Designing a nanobody against the microcompartment protein PduM

The surface this nanobody covers is a largely hydrophobic patch of helices and loops, bordered by strands that carry charged side chains. It belongs to PduM from Gammaproteobacteria, and the sequence used may be one domain of that protein.

Target: MNQQTSTQIFVNGECANVQVKDLILGINHLMTQIEKPQLITVIRVILPDPFLLKALFSFDVSLPAIQTLFDAIAIGIKIELVVHRQLLPMLSVDSLVSLPVEITDHKGLPVEPITSSIIDYSDVALLEHCWLLTVDKPLVTYLAREHIQRHKISFITKKGGLANALGKNRWLRRRHTEN

Starting nanobody: QVQLQESGGGLVAAGGSLRLSCAASGNGSIAFFMGWYRQAPGKERELVASIIAERLILYADSVKGRFTISRDNAKNTVYLAMASLKPEDTAVYYCAATFFYRARARALSLPAYAYWGQGTQVTVSS

The predicted pose of the binder on its target:
């Protein structure tokens, strides 16, 4: 009689779809759960909670799941995050561009970072049906605004009270001790 | 194509010091990850020290306080200063670098590229 444990990671092409629980026993253990792990080029983390997101963008490698993700990055695996849209306001453009990660919301809409304080047509011309993650209060030119409206592009909006606390950038500030 | 060239290995007495260098050539891109791995005979390769995103520095517990990693971005070079060397540090030391390319508003971009050096032997005599 054949007995099978359901510990396998769901794979779609070269992308392994994981939850936080799949990351806590280290990169070597994760790879044993993947069929043909040598073919994986992307790890997609499904619906990380706010704690994991904060830890990832704070480079908190003391957490096993974060260490696993950075071990994957070190060997050339890209990280994708599927983030519930209610958590998108936690993101900053500086944080997103600091890591080799790509983000979509839970319905598949990509999050596109724009670091310029002035957003013109050329910044958005190739974009459609996505979220924009920008600096605070960017200047948006007329042609860029027209394109954004026509192509169902939405800005990520930060909340007032919590935004004030996060606006000091305390929890988004990366602490890096250079010697 | 990126090439990594290690130097600085050799034979040293216990308690001594060595400084490894790894120069990257082949393009002007800044690596997201640069670091040193080592592999002793009969053991798996392990991460010794790394610099991630030009800011996060990590060390294996076994080398903390004795080894220092640093990076010169202008020369595309990473260094490993090794002090208070022990016979247990005997291994082939490999430099590694990983580059990523961010694509705007597209599904998957070009894959990341991980590069390895050829390795340099460090032998610590008792």
């Amino acid at each position: 009689m054949n007995q099978q444990t359901s510990t396998q990671i769901f794979v779609n092409g070269e992308c392994a779809n994981v939850q936080v629980k799949d990351l806590i026993l280290g990169i070597n253990h994760l790879m044993t759960q993947i069929e043909k792990p040598q073919l994986i080029t992307v790890i997609r983390v499904i619906l990380p909670d706010p704690f994991l997101l904060k830890a990832l963008f704070s480079f908190d490698v003391s957490l096993p799941a974060i260490q696993t993700l950075f071990d994957a990055i070190a060997i050339g695996i890209k990280i994708e995050l599927v983030v519930h849209r209610q958590l998108l306001p936690m993101l900053s453009v500086d944080s997103l561009v600091s890591l080799p990660v790509e983000i979509t919301d839970h319905k598949g809409l990509p999050v596109e970072p724009i670091t310029s304080s002035i957003i013109d047509y050329s910044d958005v011309a190739l974009l459609e049906h996505c979220w924009l993650l920008t600096v605070d209060k960017p200047l948006v030119t007329y042609l860029a605004r027209e394109h954004i409206q026509r192509h169902k592009i939405s800005f990520i909006t930060k909340k007032g009270g919590l935004a004030n606390a996060l606006g000091k950038n305390r929890w988004l500030r990366r602490r890096h001790t250079e010697n | 194509q990126v090439q990594l060239q290690e130097s600085g290995g050799g034979l040293v007495a216990a308690g001594g010091s060595l400084r490894l260098s790894c120069a990257a050539s082949g393009n002007g891109s800044i690596a997201f990850f640069m670091g040193w791995y080592r592999q002793a005979p009969g053991k798996e390769r392990e991460l010794v020290a790394s610099i991630i995103a030009e800011r996060l520095i990590l060390y294996a517990d076994s080398v903390k306080g004795r080894f220092t990693i640093s990076r010169d971005n202008a020369k595309n070079t990473v260094y490993l200063a090794m002090a208070s060397l022990k016979p247990e540090d005997t291994a082939v030391y490999y430099c590694a670098a990983t580059f990523f390319y961010r694509a705007r508003a597209r599904a998957l971009s070009l894959p990341a590229y991980a590069y390895w050096g050829q390795g340099t032997q460090v032998t610590v005599s008792s």

Numbering runs sequentially along each chain and follows no antibody scheme. Every structure here is computed, and so is every verdict on whether a swap strengthens, weakens or preserves binding; nothing is measured. Each mutant is made from the working design, the best so far, and compared with it. Swaps are always in the binder.

The first mutant changes L to V at position 56 in CDR2 and F to R at position 100 in CDR3. L56 rests on the target's F59 and F70, and F100 on its I73 and P100. How does it fare?

Prediction: It scores far below the starting design, with no reliable docked arrangement. A charged arginine plausibly suits that nonpolar spot poorly, though this mutant alone cannot separate the swaps.

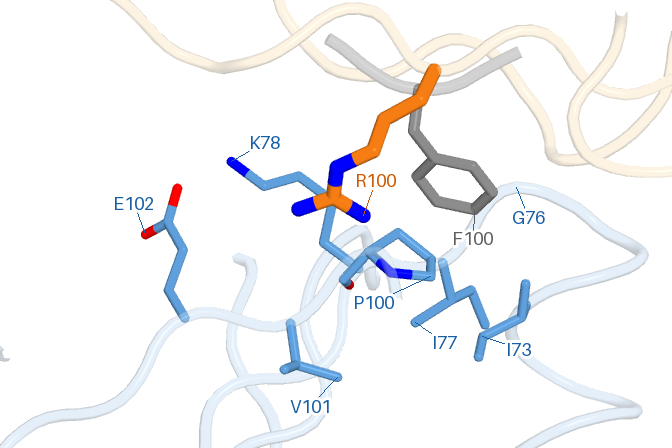
F to R at position 100, overlaid on the earlier pose near target I73 and P100, with the old side chain gray, the new one orange and target residues blue. Throughout, dashed lines are the polar contacts of just the one model drawn; the text follows the consensus of the predictions, so the two can differ.

Take L to V at position 56 again, now with A to I at position 107 in CDR3, where alanine has no lasting target contact. What happens?

Prediction: This mutant scores above the start and becomes the working design. V56 lies against the target's F59 and V61. I107 meets its P100 and E102, and forms a backbone hydrogen bond to E102. The larger side chain probably fills unused space. Valine is evidently tolerable here, which points to the arginine in the previous mutant.

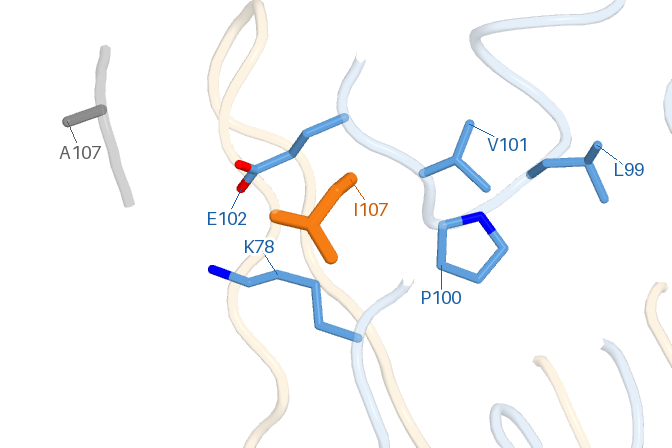
A to I at position 107, shown in the new pose beside target K78, P100 and E102.

Binder A53 touches the target's F59, while R102 hydrogen-bonds to the target backbone at L96, L99 and V101 and leans on V97. What follows from A to F at position 53 with R to M at position 102?

Prediction: The score falls far below the working design's, and no convincing complex emerges. Methionine cannot donate arginine's side-chain hydrogen bonds, and phenylalanine may crowd F59. Either could be responsible.

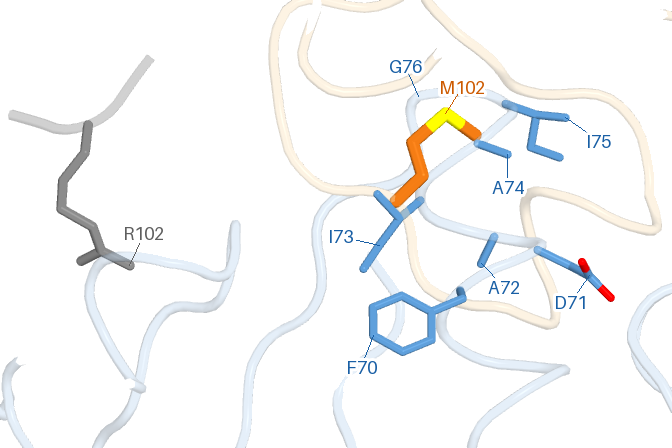
R to M at position 102, overlaid on the earlier pose, with target F70 through G76 drawn.

In CDR3, T98 touches the target's A74 and hydrogen-bonds to its backbone, and F100 covers target I73, G76, I77 and P100. How do T to V at position 98 and F to M at position 100 compare?

Prediction: They score below the working design. The binder shifts, putting V98 on target I73 and A74 without the hydrogen bond, and M100 on S98, L99 and P100. R102 loses its bond to target L99, and I107 leaves P100. Removing the hydroxyl, the ring or both may unseat the loop.

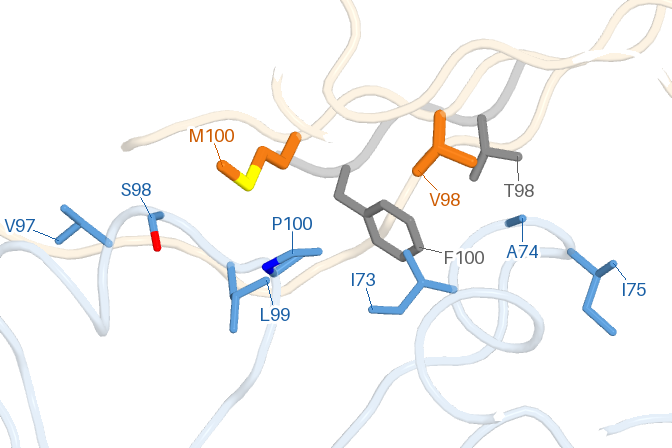
T to V at position 98 and F to M at position 100, near target I73, A74 and P100.

Consider R to L at position 102 with R to A at position 106. R102 bonds to the target backbone around L99, whereas R106 only grazes target E102. What is the effect?

Prediction: The mutant scores far below the working design and finds no dependable pose. Both mutants lacking R102 behave this way, suggesting that its hydrogen bonds anchor the binder, although each carries a second swap.

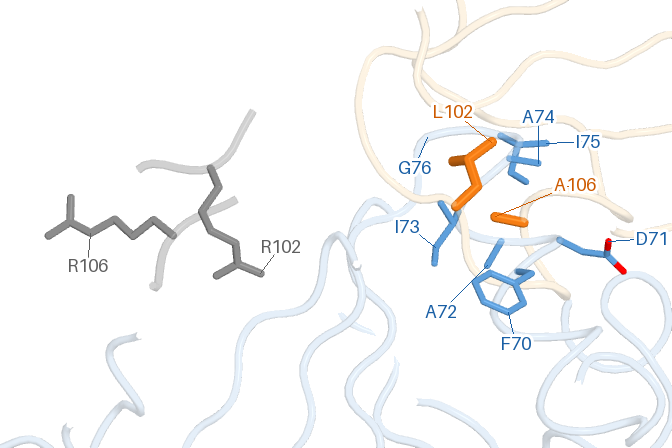
R to L at position 102 and R to A at position 106, overlaid on the earlier pose, with target F70 through G76 drawn.

What about T to R at position 98 alone, replacing the threonine that touches and hydrogen-bonds to target A74?

Prediction: Arginine scores above threonine and is carried forward. It keeps a hydrogen bond to the A74 backbone, which valine's side chain cannot offer. In CDR2, I52 gains target A74, V56 gains F70, and L58 trades V61 for F70. The benefit may come from keeping a donor while CDR2 settles against the helix.

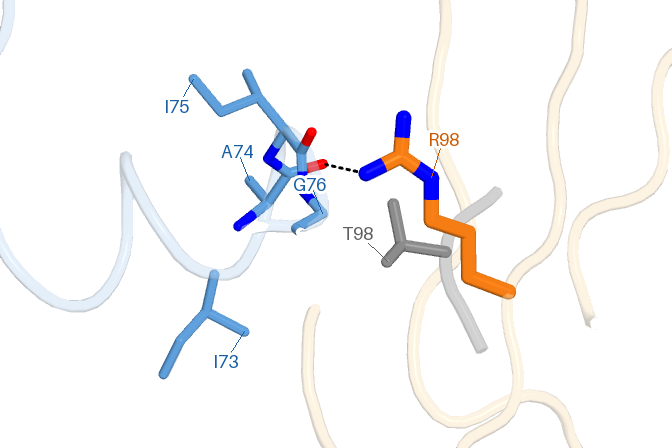
T to R at position 98, beside target I73, A74, I75 and G76.

Binder F100 now lies on target L99 and P100, and I107 on K78, P100 and E102, with its backbone bond to E102. Where do F to W at position 100 and I to T at position 107 lead?

Prediction: To a score below the working design's. W100 retains those contacts and adds a hydrogen bond to the L99 backbone, but T107 has no persistent contact. Losing isoleucine's nonpolar bulk is the likelier cause.

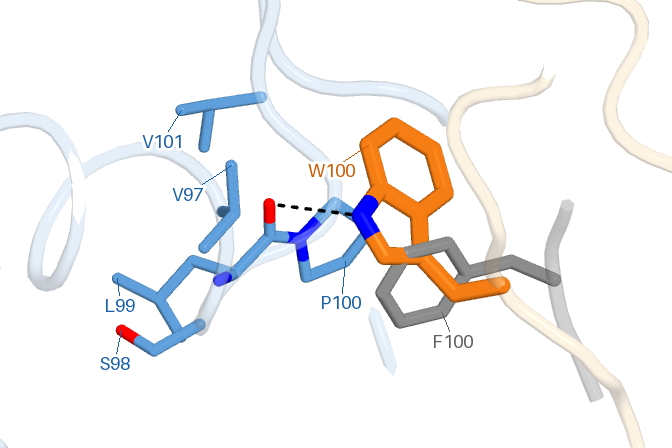
F to W at position 100, near target S98, L99 and P100.

The next mutant has F to I at position 32 in CDR1 and L to I at position 58. F32 sits against target I73, L99 and P100, and L58 against F70. How does it score?

Prediction: Below the working design. I58 still meets F70, but I32 only brushes target S98 and P100. Isoleucine may lack the ring's reach across this hydrophobic surface.

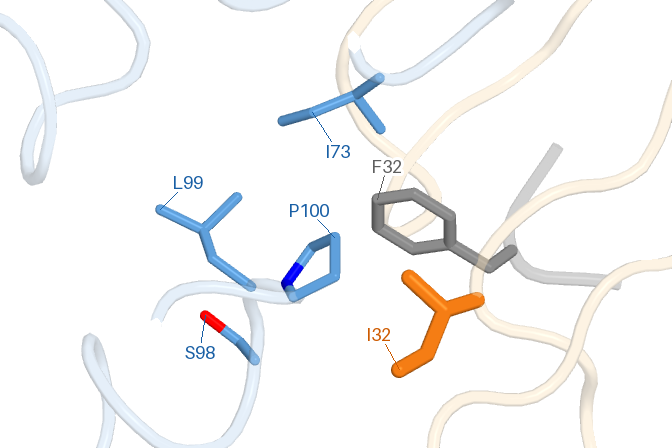
F to I at position 32, near target I73, S98, L99 and P100.

Binder S50 just reaches target A74, and I52 contacts F70 and A74. What do S to I at position 50 and I to F at position 52 do?

Prediction: Together they score far below the working design. Both new residues touch the same partners as before, so the contacts do not explain the drop. Crowding against the helix is one possibility.

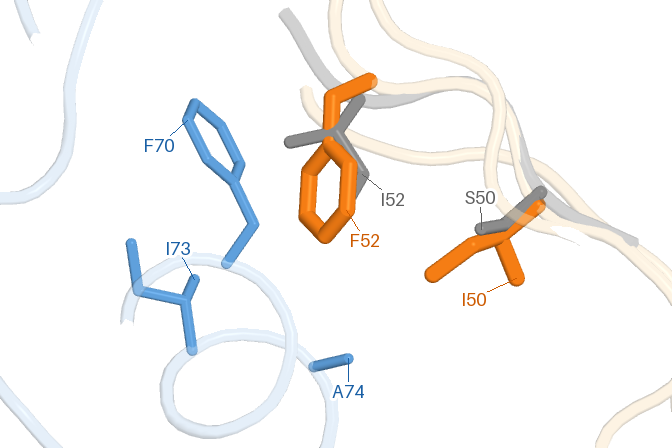
S to I at position 50 and I to F at position 52, shown in the new pose by target F70 and A74.

Further along CDR3, R104 hydrogen-bonds to the backbone of target D123, and A105 rests on E112, bonding to it through its own backbone. What comes of R to G at position 104 and A to S at position 105?

Prediction: The pair scores above the working design and replaces it. G104 skims target E112 and P113, while S105 keeps alanine's contacts and adds a side-chain hydrogen bond to E112. R106 gains a salt bridge to target E102, though it also nears the like-charged K78, and L110 now contacts K78. Glycine's flexibility, serine's hydroxyl or both may help seat the loop.

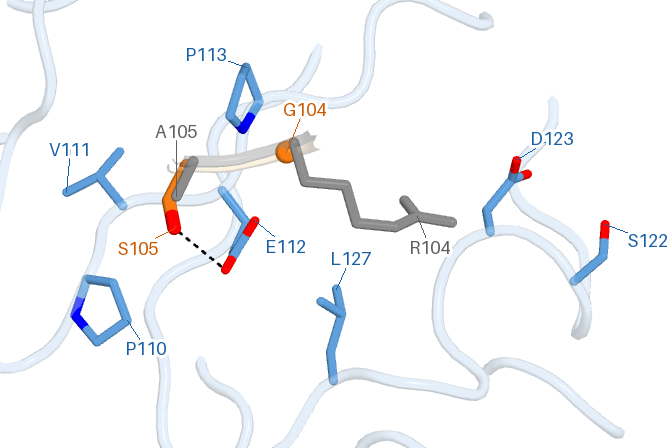
R to G at position 104 and A to S at position 105, near target E112, P113 and D123.

Now take A to N at position 53, next to target F59, and L to W at position 108, where leucine makes no consistent contact. What results?

Prediction: A score far below the working design's. N53 keeps F59 and hydrogen-bonds to the backbone of target S98, and W108 grazes P100. The binder moves, however, and R98 loses target I75, F100 loses L99, and R102 its bond to L96. The new bond may come at the expense of established contacts.

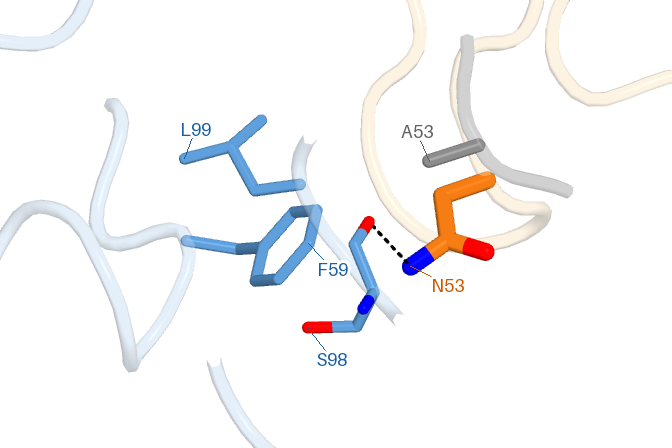
A to N at position 53, near target F59, S98 and L99.

In CDR2, R55 lies against target F59 and L58 against F70. How does the design respond to R to K at position 55 with L to I at position 58?

Prediction: It scores below the working design. K55 stays on F59, but I58 no longer holds a contact. Isoleucine's different branching may fit less well, although it did reach F70 earlier, and lysine could contribute too.

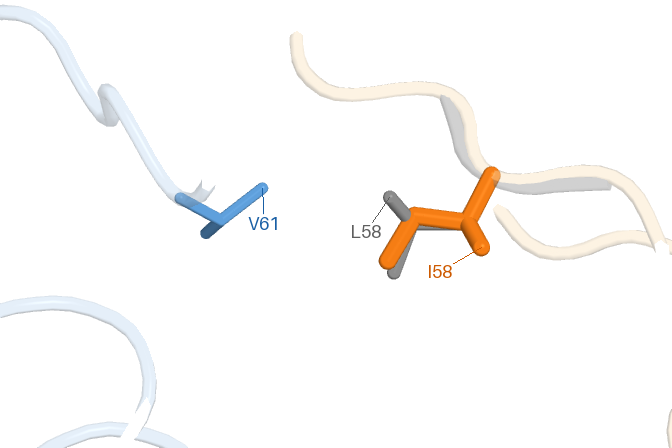
L to I at position 58, shown in the new pose with target V61.

Pair A to N at position 53, beside target F59, with S to R at position 109, where serine has no regular partner. What is the verdict?

Prediction: The mutant scores far below the working design. N53 touches target F59 and S98, and R109 forms salt bridges with E80 and E102 while approaching the positive K78. The pose shifts, costing F32 its contact with target I73, R98 its contact with I75 and R102 its bond to L96. Every mutant enlarging position 53 has fallen steeply, suggesting there is little room there.

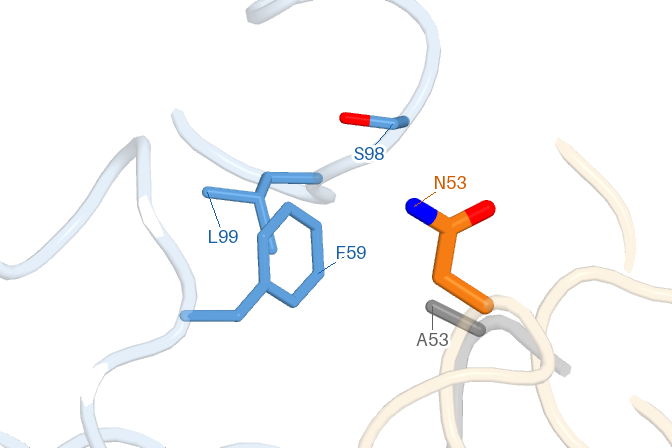
A to N at position 53, with target F59, S98 and L99.

Binder F100 spans target S98, L99 and P100, while L108 has no stable contact. What happens with F to Y at position 100 and L to W at position 108?

Prediction: The score is about level, and the working design stays. Y100 and W108 both lie on target P100 in a shifted pose. R106 gains a salt bridge to target E112, while R102 loses its L96 bond and V97 contact. Gains and losses may cancel, and another aromatic ring seems acceptable at position 100.

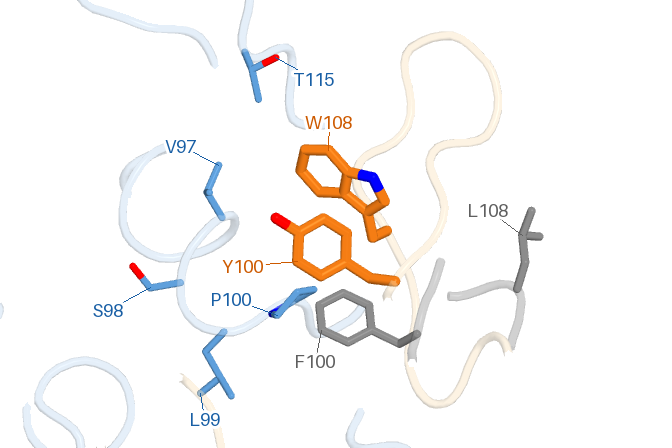
F to Y at position 100 and L to W at position 108, near target L99, P100 and T115.

What if R to K at position 55, on target F59, accompanies L to W at the unengaged position 108?

Prediction: This combination scores below the working design. K55 keeps F59 and W108 finds no steady partner, while R98 loses target I75 and R102 loses V97. Both mutants with K55 decline, hinting that arginine suits F59 better, but the local contacts show no cause.

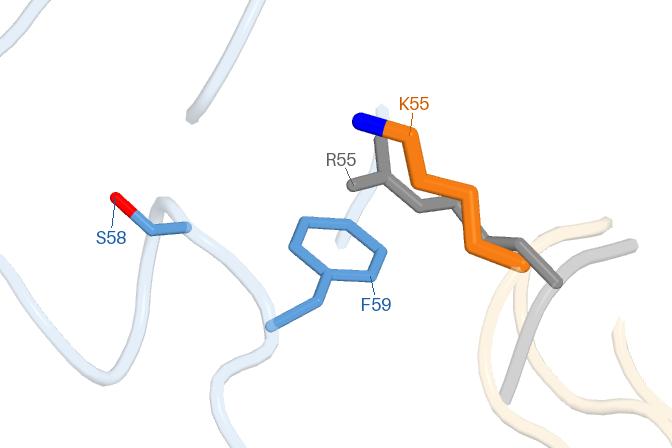
R to K at position 55, beside target S58 and F59.

Binder I52 nestles against target F70 and A74. What does I to D at position 52 do by itself?

Prediction: Aspartate scores far below isoleucine, leaving no credible bound pose. Burying a carboxylate against these nonpolar residues probably strips away its water without supplying a partner.

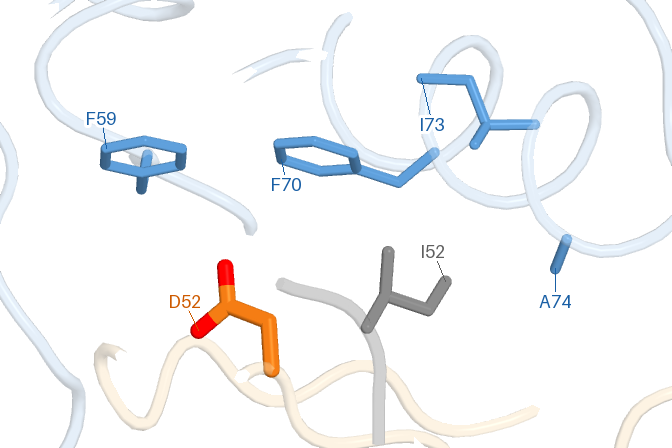
I to D at position 52, with target F59, F70, I73 and A74.

The best design overall carries V56, R98, G104, S105 and I107. It scores far above the start, and its predicted interface is moderately confident.

Final nanobody: QVQLQESGGGLVAAGGSLRLSCAASGNGSIAFFMGWYRQAPGKERELVASIIAERVILYADSVKGRFTISRDNAKNTVYLAMASLKPEDTAVYYCAARFFYRAGSRILSLPAYAYWGQGTQVTVSS

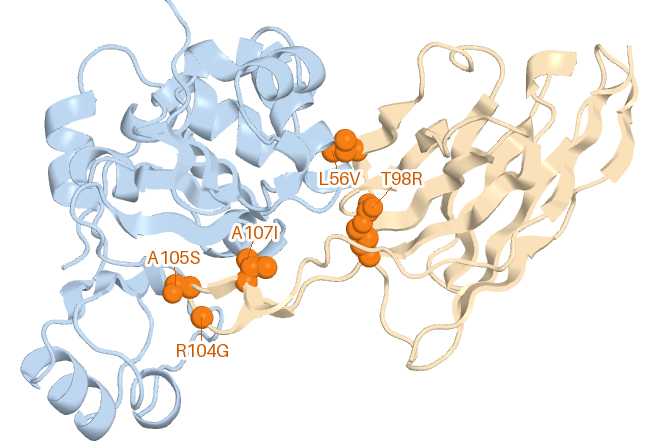
The final complex, with the target pale blue, the binder pale orange and side chains that differ from the start as orange spheres.

Against this target, the predictions favor nonpolar cover for F59, F70, I73, A74 and P100. On the binder, that means aromatic rings at positions 32 and 100, a small residue at 53, and aliphatic side chains in I52, V56, L58 and I107. They also favor donors for exposed target backbone: R98 at A74, and R102 at L96, L99 and V101. At the edges, they support keeping R55 on target F59 and pairing G104 with S105 beside target E112.

The clearest thing to avoid is an acidic residue at binder position 52. Paired swaps also argue, less directly, against arginine at 100, a nonpolar residue at 102, added bulk at 53 or at 50 and 52 together, and new polar contacts that come with a shift off the hydrophobic patch.